Biochemist: Let's start with the two sequences. The target is a DUF5666 domain-containing protein from bacteria.
Target sequence: MLRMSLALFLIATPAFAHHGWGGQEEAVTSLTGTVVQGVSMAGPHATMTIKVANDVWDLTLAPPPRAERAGLKEGLIPVGATVMVRGNRNLDHAKHEMKTIYIKHGAAEYHVYPDRE
The binder is a nanobody, numbered sequentially along the chain rather than by an antibody scheme.
Starting binder: EVQLVESGGGLVQAGESLRLSCAASGSIASADWVGWYRQPPGKQREGVAAIYLGGETDYAESVKGRFAISKANAKNTVYLQMNSLRPEDTAVYYCKVFLDKKSYWGQGTQVTVSS

Predicted starting complex, target first:
Amino acid sequence: MLRMSLALFLIATPAFAHHGWGGQEEAVTSLTGTVVQGVSMAGPHATMTIKVANDVWDLTLAPPPRAERAGLKEGLIPVGATVMVRGNRNLDHAKHEMKTIYIKHGAAEYHVYPDRE
Amino acid sequence: EVQLVESGGGLVQAGESLRLSCAASGSIASADWVGWYRQPPGKQREGVAAIYLGGETDYAESVKGRFAISKANAKNTVYLQMNSLRPEDTAVYYCKVFLDKKSYWGQGTQVTVSS
Repeated sequence: MLRMSLALFLIATPAFAHHGWGGQEEAVTSLTGTVVQGVSMAGPHATMTIKVANDVWDLTLAPPPRAERAGLKEGLIPVGATVMVRGNRNLDHAKHEMKTIYIKHGAAEYHVYPDRE
Repeated sequence: EVQLVESGGGLVQAGESLRLSCAASGSIASADWVGWYRQPPGKQREGVAAIYLGGETDYAESVKGRFAISKANAKNTVYLQMNSLRPEDTAVYYCKVFLDKKSYWGQGTQVTVSS
């Protein structure tokens, strides 16, 4: 009987599979809330904050070049507006954070990452 | 503070290629992203291509497969290779860099594509 040494190759998933969306749930979560801070293009990523019940959520929207292509700009969605957002929330649910793929404000839709919808 | 100077624009015929360069006055290796924008005659400035820290790229749909952005950190230069040029690619092309919490714009280079 030939005994083959079981070389356990841990096939590490590429860091890229976790890096782009690392620390987020794979499932898409929908949130409806009220804008606390509108779209900001000031940082390396576009951001927004919304209030959902008693929690304030920090939304990362995309780097500005991508957010702009989706039709987002500062001042477009006012503070106090109701929005529905979809995205991948942080695995740590004590952190109210989402990497956002879609925003709806009234009839307006913003497909930030259409390939992830 | 970083200064950006675009070059490589000009007049070409449809189907030809151009390579734009954006020379930075300092290191852009740690830039969060760099990108190319264009302003066609009588139209608003629009995004064309971006390259992010880590090497991921993003393109406007109208240029996918024809244009390629790259960054040569050792030369402090961003490139836009433009192949299969069309008359609708006629625009002033601008380089933009986001570095150290600030964005910087070049002054632009004219690309004109005749039919």
Where does it sit?

Structural biologist: On a proline-rich, charged patch of the target: a loop at Ala42, Gly43 and Pro44, then Pro63 leading into a helical stretch with Pro64, Pro65, Arg66, Glu68 and Arg69. In the binder's CDR1, Asp32 lies against target Pro44, while Trp33 covers Pro64 and Pro65 and hydrogen-bonds to the backbone of Pro44. Framework Tyr37 hydrogen-bonds to Glu68. In CDR2, Ala50 meets Pro65, Tyr52 meets Pro63, and Asp58 forms salt bridges with Arg66 and Arg69. CDR3 places Phe98 over Ala42, Gly43 and Pro44.

Biochemist: How firm is all this?

Structural biologist: Everything here, structures and outcomes alike, is computed; nothing has been measured. Each variant is compared with the best design so far and replaces it only if predicted to bind better.

Biochemist: Then would it be possible to tell me how binding shifts, if at all, with D58W? That takes away the CDR2 aspartate that pairs with Arg66 and Arg69.

Structural biologist: Predicted binding shifts downward, by a wide margin. The model no longer settles on a reliable placement for the nanobody. Tryptophan is bulky and uncharged, so it probably can't replace an acid facing two arginines.

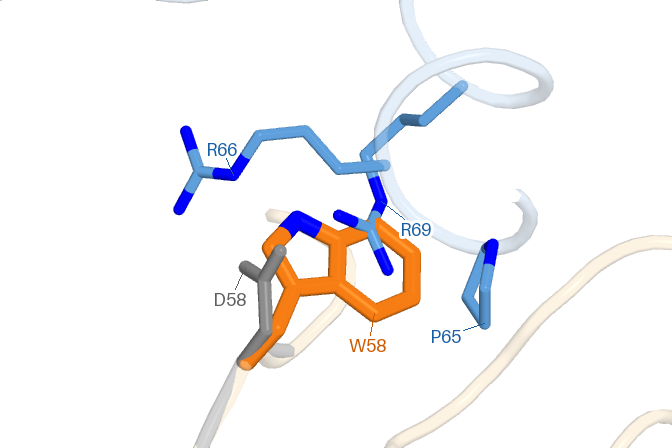
Close-up of D58W laid onto the earlier design's pose, with target Pro65, Arg66 and Arg69; the old side chain is gray, the new one orange and the target's residues blue. Only one of the repeated predictions is pictured each time, with dashes for its possible hydrogen bonds; the discussion ignores those that don't recur across predictions.

Biochemist: Claim: the F98L variant is a better binder than the best design so far. Agree or disagree? Phe98 is the CDR3 residue resting on target Ala42, Gly43 and Pro44.

Structural biologist: Disagree; it is predicted to bind far worse. Leucine is still greasy but lacks the aromatic ring. As no dependable pose emerges, there are no contacts to explain the loss.

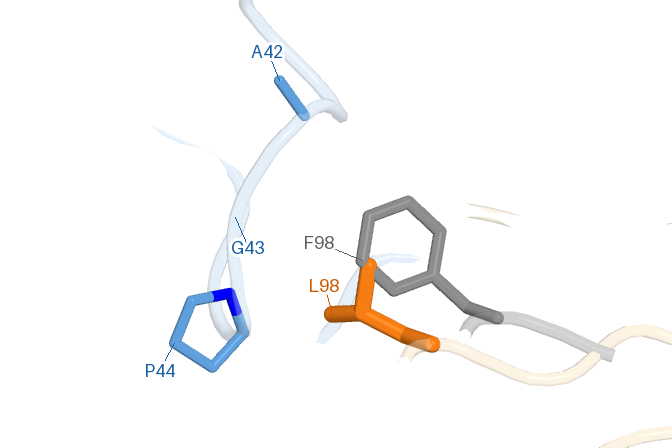
Close-up of F98L, with target Ala42, Gly43 and Pro44.

Biochemist: What's the likely effect of D58T, which puts a small polar residue where Asp58 bridges to Arg66 and Arg69?

Structural biologist: Likely a large loss in binding, by the model's account. Again the complex can't be placed with confidence. Threonine is polar but carries no charge, which suggests that polarity alone doesn't satisfy the arginines.

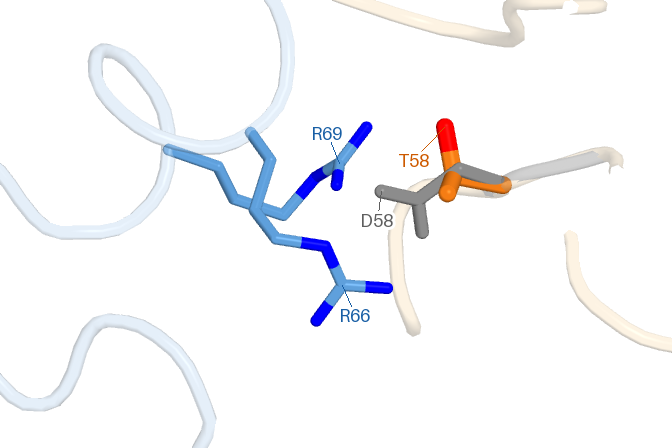
Close-up of D58T laid onto the earlier design's pose, with target Arg66 and Arg69.

Biochemist: How would S30G and F98G, made together, change the interaction with the target? Ser30, in CDR1, has no steady contact; Phe98 covers Ala42, Gly43 and Pro44.

Structural biologist: The pair is predicted to strengthen it, so both mutations are carried forward. Neither glycine holds a steady target contact, and Trp33 loses its hydrogen bond to the Pro44 backbone. In exchange, Lys96 in CDR3 forms a salt bridge with target Glu68. That new charge pair may be what helps, but the mutations came together, so neither can be credited alone.

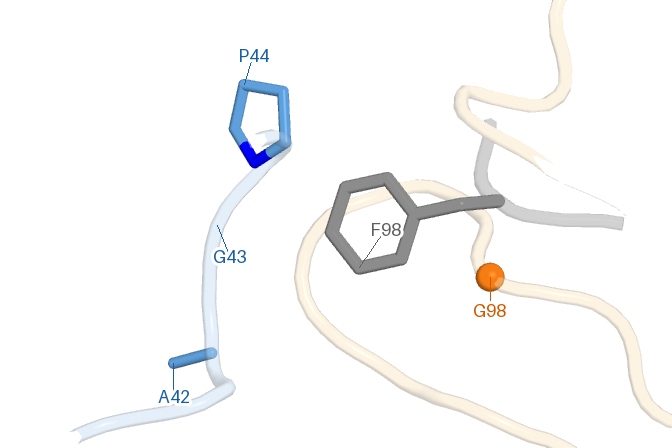
Close-up of F98G, with target Ala42, Gly43 and Pro44.

Biochemist: How would you characterise the impact of K102H on the bound state? Lys102, also in CDR3, has no steady target contact.

Structural biologist: The bound state is predicted to be destabilised. His102 only grazes Ala42, Gly43 and Pro44, and the pose shifts. Trp33 regains its hydrogen bond to the Pro44 backbone and reaches Pro63, and Tyr37 lies against Glu68. But Asp58 loses Arg66 and Lys96 loses Glu68. The likely reason is that the new contacts don't repay the lost charge pairs.

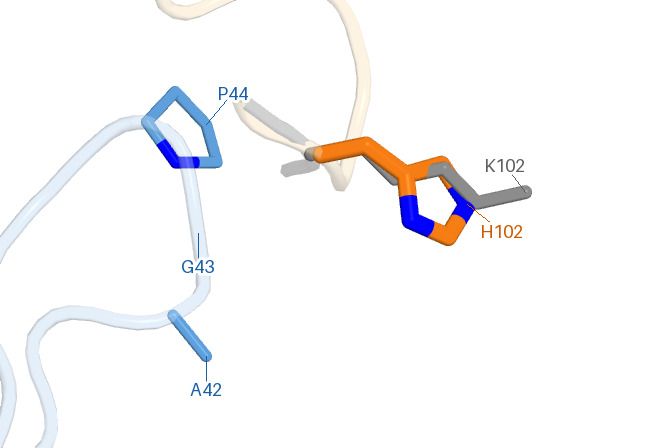
Close-up of K102H, the old binder laid onto the new pose, with target Ala42, Gly43 and Pro44.

Biochemist: Answer with up, down, or flat: how does the variant with D32E and D58E affect binding? Asp32 lies against Pro44, and Asp58 bridges to Arg66 and Arg69.

Structural biologist: Down, and steeply, in the prediction. Glu32 stays on Pro44 and adds a hydrogen bond to target His45, but Glu58 keeps only Arg66. The pose shifts, Tyr52 leaves Pro65, and the Lys96 bridge to Glu68 disappears. Glutamate has aspartate's charge on a longer side chain, so length may matter here, though the two mutations can't be separated.

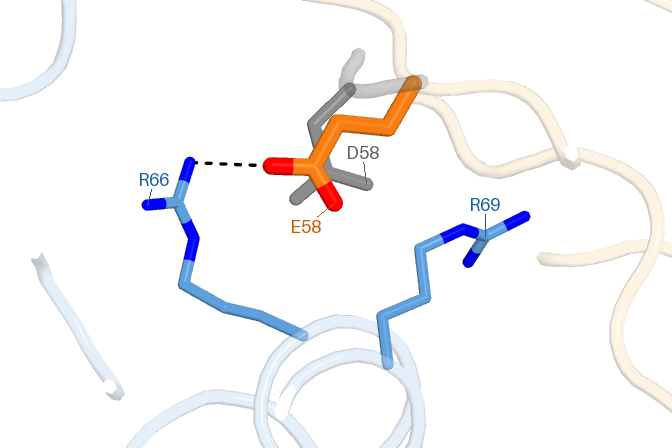
Close-up of D58E, with target Arg66 and Arg69.

Biochemist: Would it be possible to say how binding shifts, if at all, with K101M? Lys101 is a CDR3 residue just brushing Ala42.

Structural biologist: The model has it shifting sharply downward. Met101 makes only slight contact with Gly43 and Pro44. Trp33 and Tyr52 both gain hydrogen bonds to the target's backbone, at Pro44 and Arg66 respectively, yet the Asp58–Arg66 and Lys96–Glu68 bridges are gone. Their loss is the likeliest cause, though why this mutation triggers it is unclear.

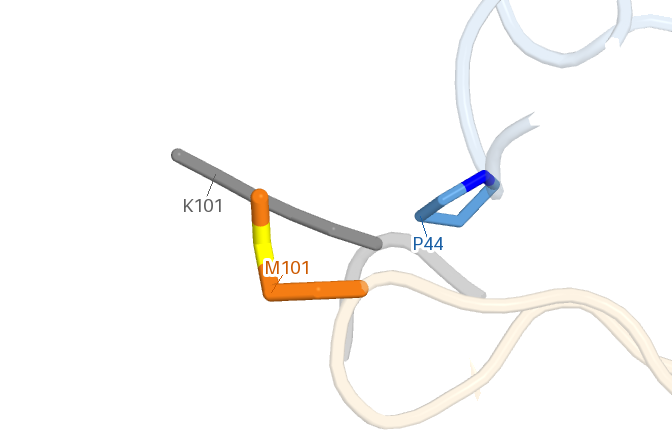
Close-up of K101M, the old binder laid onto the new pose, with target Pro44.

Biochemist: Claim: the Y52R variant is a better binder than the best design so far. Agree or disagree? Tyr52, in CDR2, now rests on both Pro63 and Pro65.

Structural biologist: Disagree; it's predicted to bind much worse, with no trustworthy pose. Arginine gives up the aromatic ring and brings positive charge towards a region that already holds Arg66 and Arg69, a plausible source of repulsion.

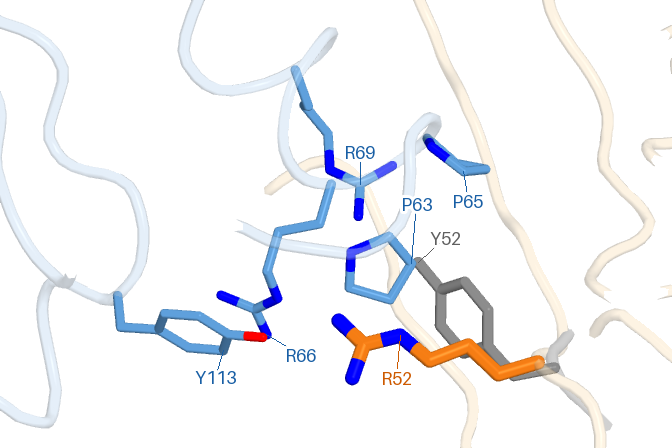
Close-up of Y52R laid onto the earlier design's pose, with target Pro63, Pro65, Arg66, Arg69 and Tyr113.

Biochemist: What's the likely effect of D58Y? It swaps the acid that bridges Arg66 and Arg69 for an aromatic residue with a hydroxyl.

Structural biologist: Likely a large loss, according to the prediction, and the binding mode can't be assigned. Tyrosine has no negative charge to offer the arginines, which probably matters more than its ring or hydroxyl.

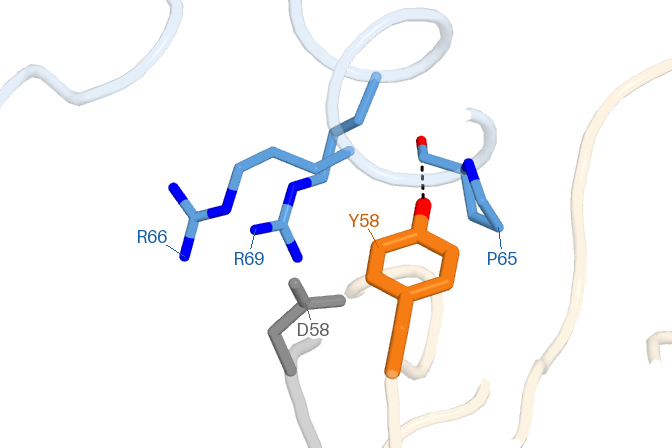
Close-up of D58Y, with target Pro65, Arg66 and Arg69.

Biochemist: How would Y52G change the interaction with the target, given that Tyr52 rests on Pro63 and Pro65?

Structural biologist: It is expected to weaken it severely, and the model finds no pose it can stand behind. Glycine has no side chain to cover the prolines, so the loss of that surface is the simplest explanation.

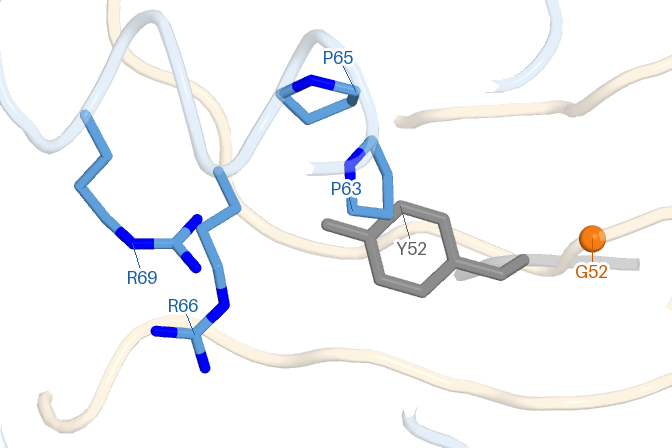
Close-up of Y52G, with target Pro63, Pro65, Arg66 and Arg69.

Biochemist: How would you characterise the impact of D32Y on the bound state? Asp32 sits against Pro44.

Structural biologist: The bound state is destabilised, the model predicts. Tyr32 covers Pro44 and His45, and Trp33 regains its Pro44 backbone hydrogen bond and touches Pro63. Yet the pose shifts, and the Asp58–Arg66 and Lys96–Glu68 bridges break. Here too, extra packing seems not to make up for lost charge pairing.

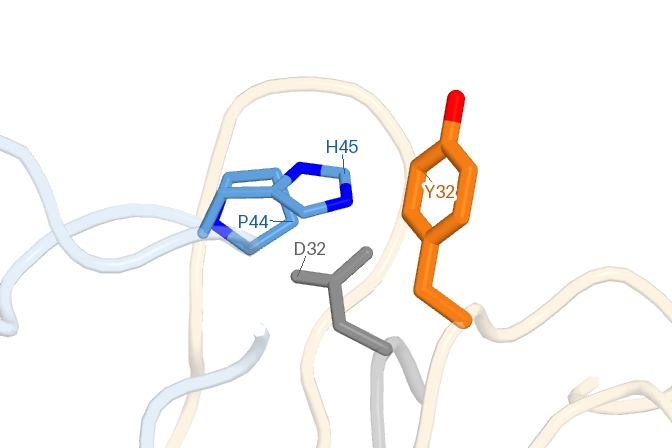
Close-up of D32Y, with target Pro44 and His45.

Biochemist: Up, down, or flat: how does Y59G affect binding? Tyr59, next to Asp58 in CDR2, has only a slight contact with Arg69.

Structural biologist: Up, in the prediction, so Y59G joins S30G and F98G in the best design so far. Gly59 touches Arg69 as lightly as the tyrosine did, and no other contact changes, so the contacts don't explain the gain. They do suggest that the large side chain wasn't needed.

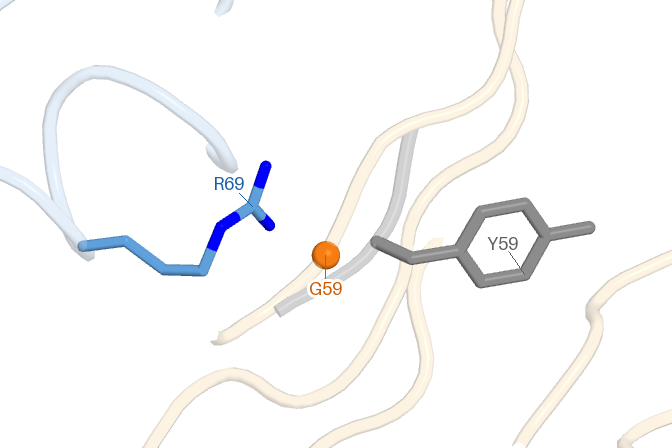
Close-up of Y59G, with target Arg69.

Biochemist: Would it be possible to say how binding shifts, if at all, with Y52F? It removes only the hydroxyl from the tyrosine on Pro63 and Pro65.

Structural biologist: It shifts far downward, as modelled. Phe52 still covers both prolines, so the ring alone isn't enough. The pose moves: Asp32 reaches His45 and Trp33 gains contacts at Pro44 and Pro63, while Asp58 loses Arg66 and Lys96 loses Glu68. The missing hydroxyl may be responsible, but no listed contact shows how.

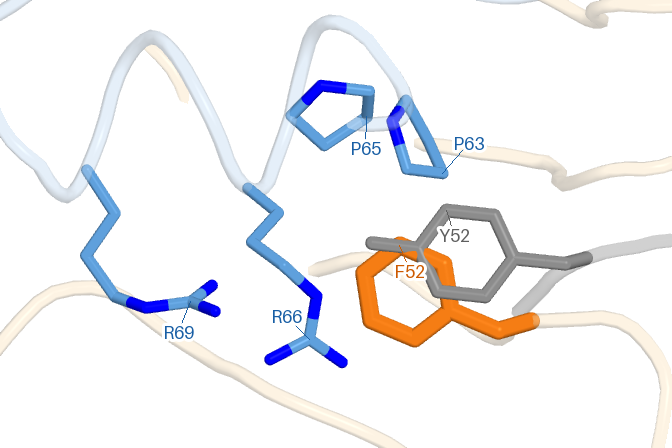
Close-up of Y52F, with target Pro63, Pro65, Arg66 and Arg69.

Biochemist: Claim: the L53I variant is a better binder than the best design so far. Agree or disagree? Leu53, in CDR2, has no steady target contact.

Structural biologist: Disagree; it's predicted to be about equal, so the mutation isn't adopted. The pose shifts, but Ile53 has no steady contact either. Two greasy residues of similar size, both off the interface, would plausibly behave alike.

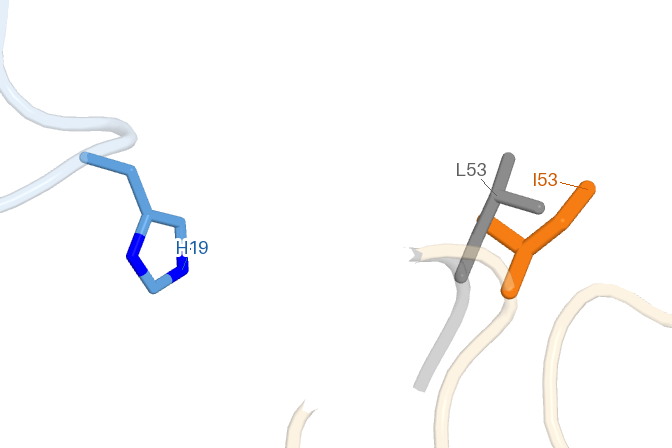
Close-up of L53I, with target His19.

Biochemist: What's the likely effect of D58G, which deletes the side chain bridging Arg66 and Arg69?

Structural biologist: Likely a large loss in predicted binding, with the nanobody's placement unresolved once more. Glycine leaves nothing to pair with the arginines, consistent with a need for negative charge.

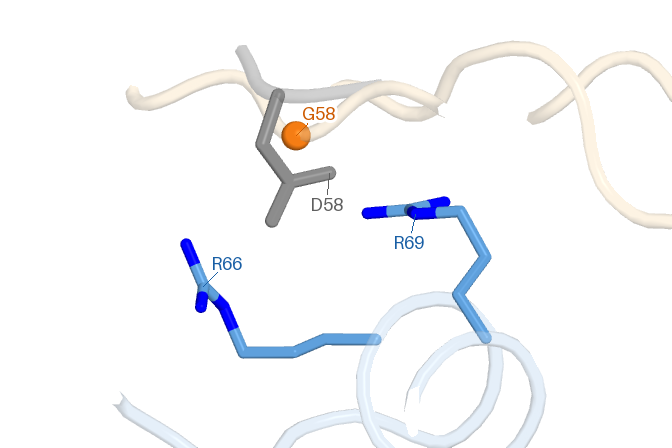
Close-up of D58G laid onto the earlier design's pose, with target Arg66 and Arg69.

Biochemist: How would Y52V change the interaction with the target? Tyr52 is still on Pro63 and Pro65.

Structural biologist: It is predicted to weaken it, plainly though not drastically. Val52 touches Pro44 and Pro63 instead, and the pose shifts. Asp32 meets Gly43, Tyr37 meets Pro65, and the backbone of the binder's Gly47 hydrogen-bonds to Arg69. Valine is smaller and not aromatic, so it probably covers the prolines less well.

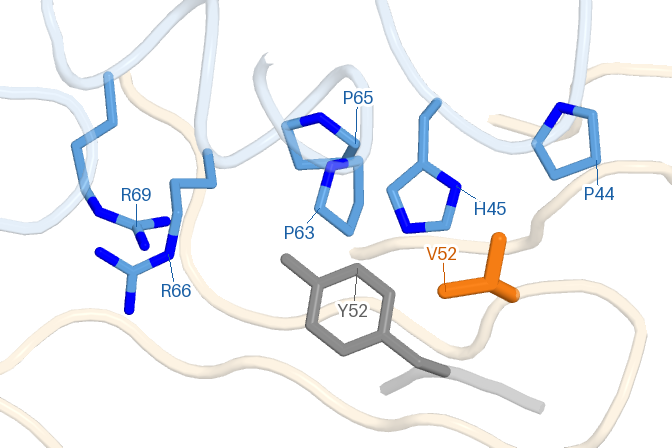
Close-up of Y52V, with target Pro44, His45, Pro63, Pro65, Arg66 and Arg69.

Biochemist: So where does that leave the best design?

Structural biologist: With the start plus S30G, F98G and Y59G, predicted to bind far better than the starting binder.
Final binder: EVQLVESGGGLVQAGESLRLSCAASGSIAGADWVGWYRQPPGKQREGVAAIYLGGETDGAESVKGRFAISKANAKNTVYLQMNSLRPEDTAVYYCKVGLDKKSYWGQGTQVTVSS

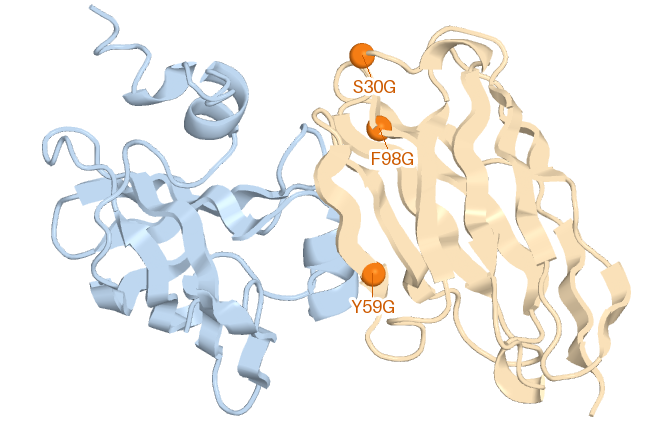
The whole final complex, target pale blue and binder pale orange, with the side chains that differ from the start as orange spheres.

Biochemist: What does this target want from a binder?

Structural biologist: The predictions favor a short acid at 58, facing Arg66 and Arg69. Every uncharged replacement fails badly; glutamate does too, but only alongside D32E. They also favor tyrosine at 52, over Pro63 and Pro65: arginine, glycine, phenylalanine and valine all do worse.

Biochemist: And the rest?

Structural biologist: Lys96 pairing with Glu68 looks valuable, since several weaker variants lose it, though position 96 itself is never varied. Nor are Trp33, Tyr37 and Ala50, whose roles on Pro64, Pro65 and Glu68 rest on contacts alone. Aspartate at 32 is favored over tyrosine, and the lysines at 101 and 102 over methionine and histidine. Glycine suits 59, and it suits 98 at least together with S30G, whereas leucine at 98 fails in the starting design. What to avoid is extra packing around Pro44 bought at the expense of the salt bridges with Arg66 and Glu68.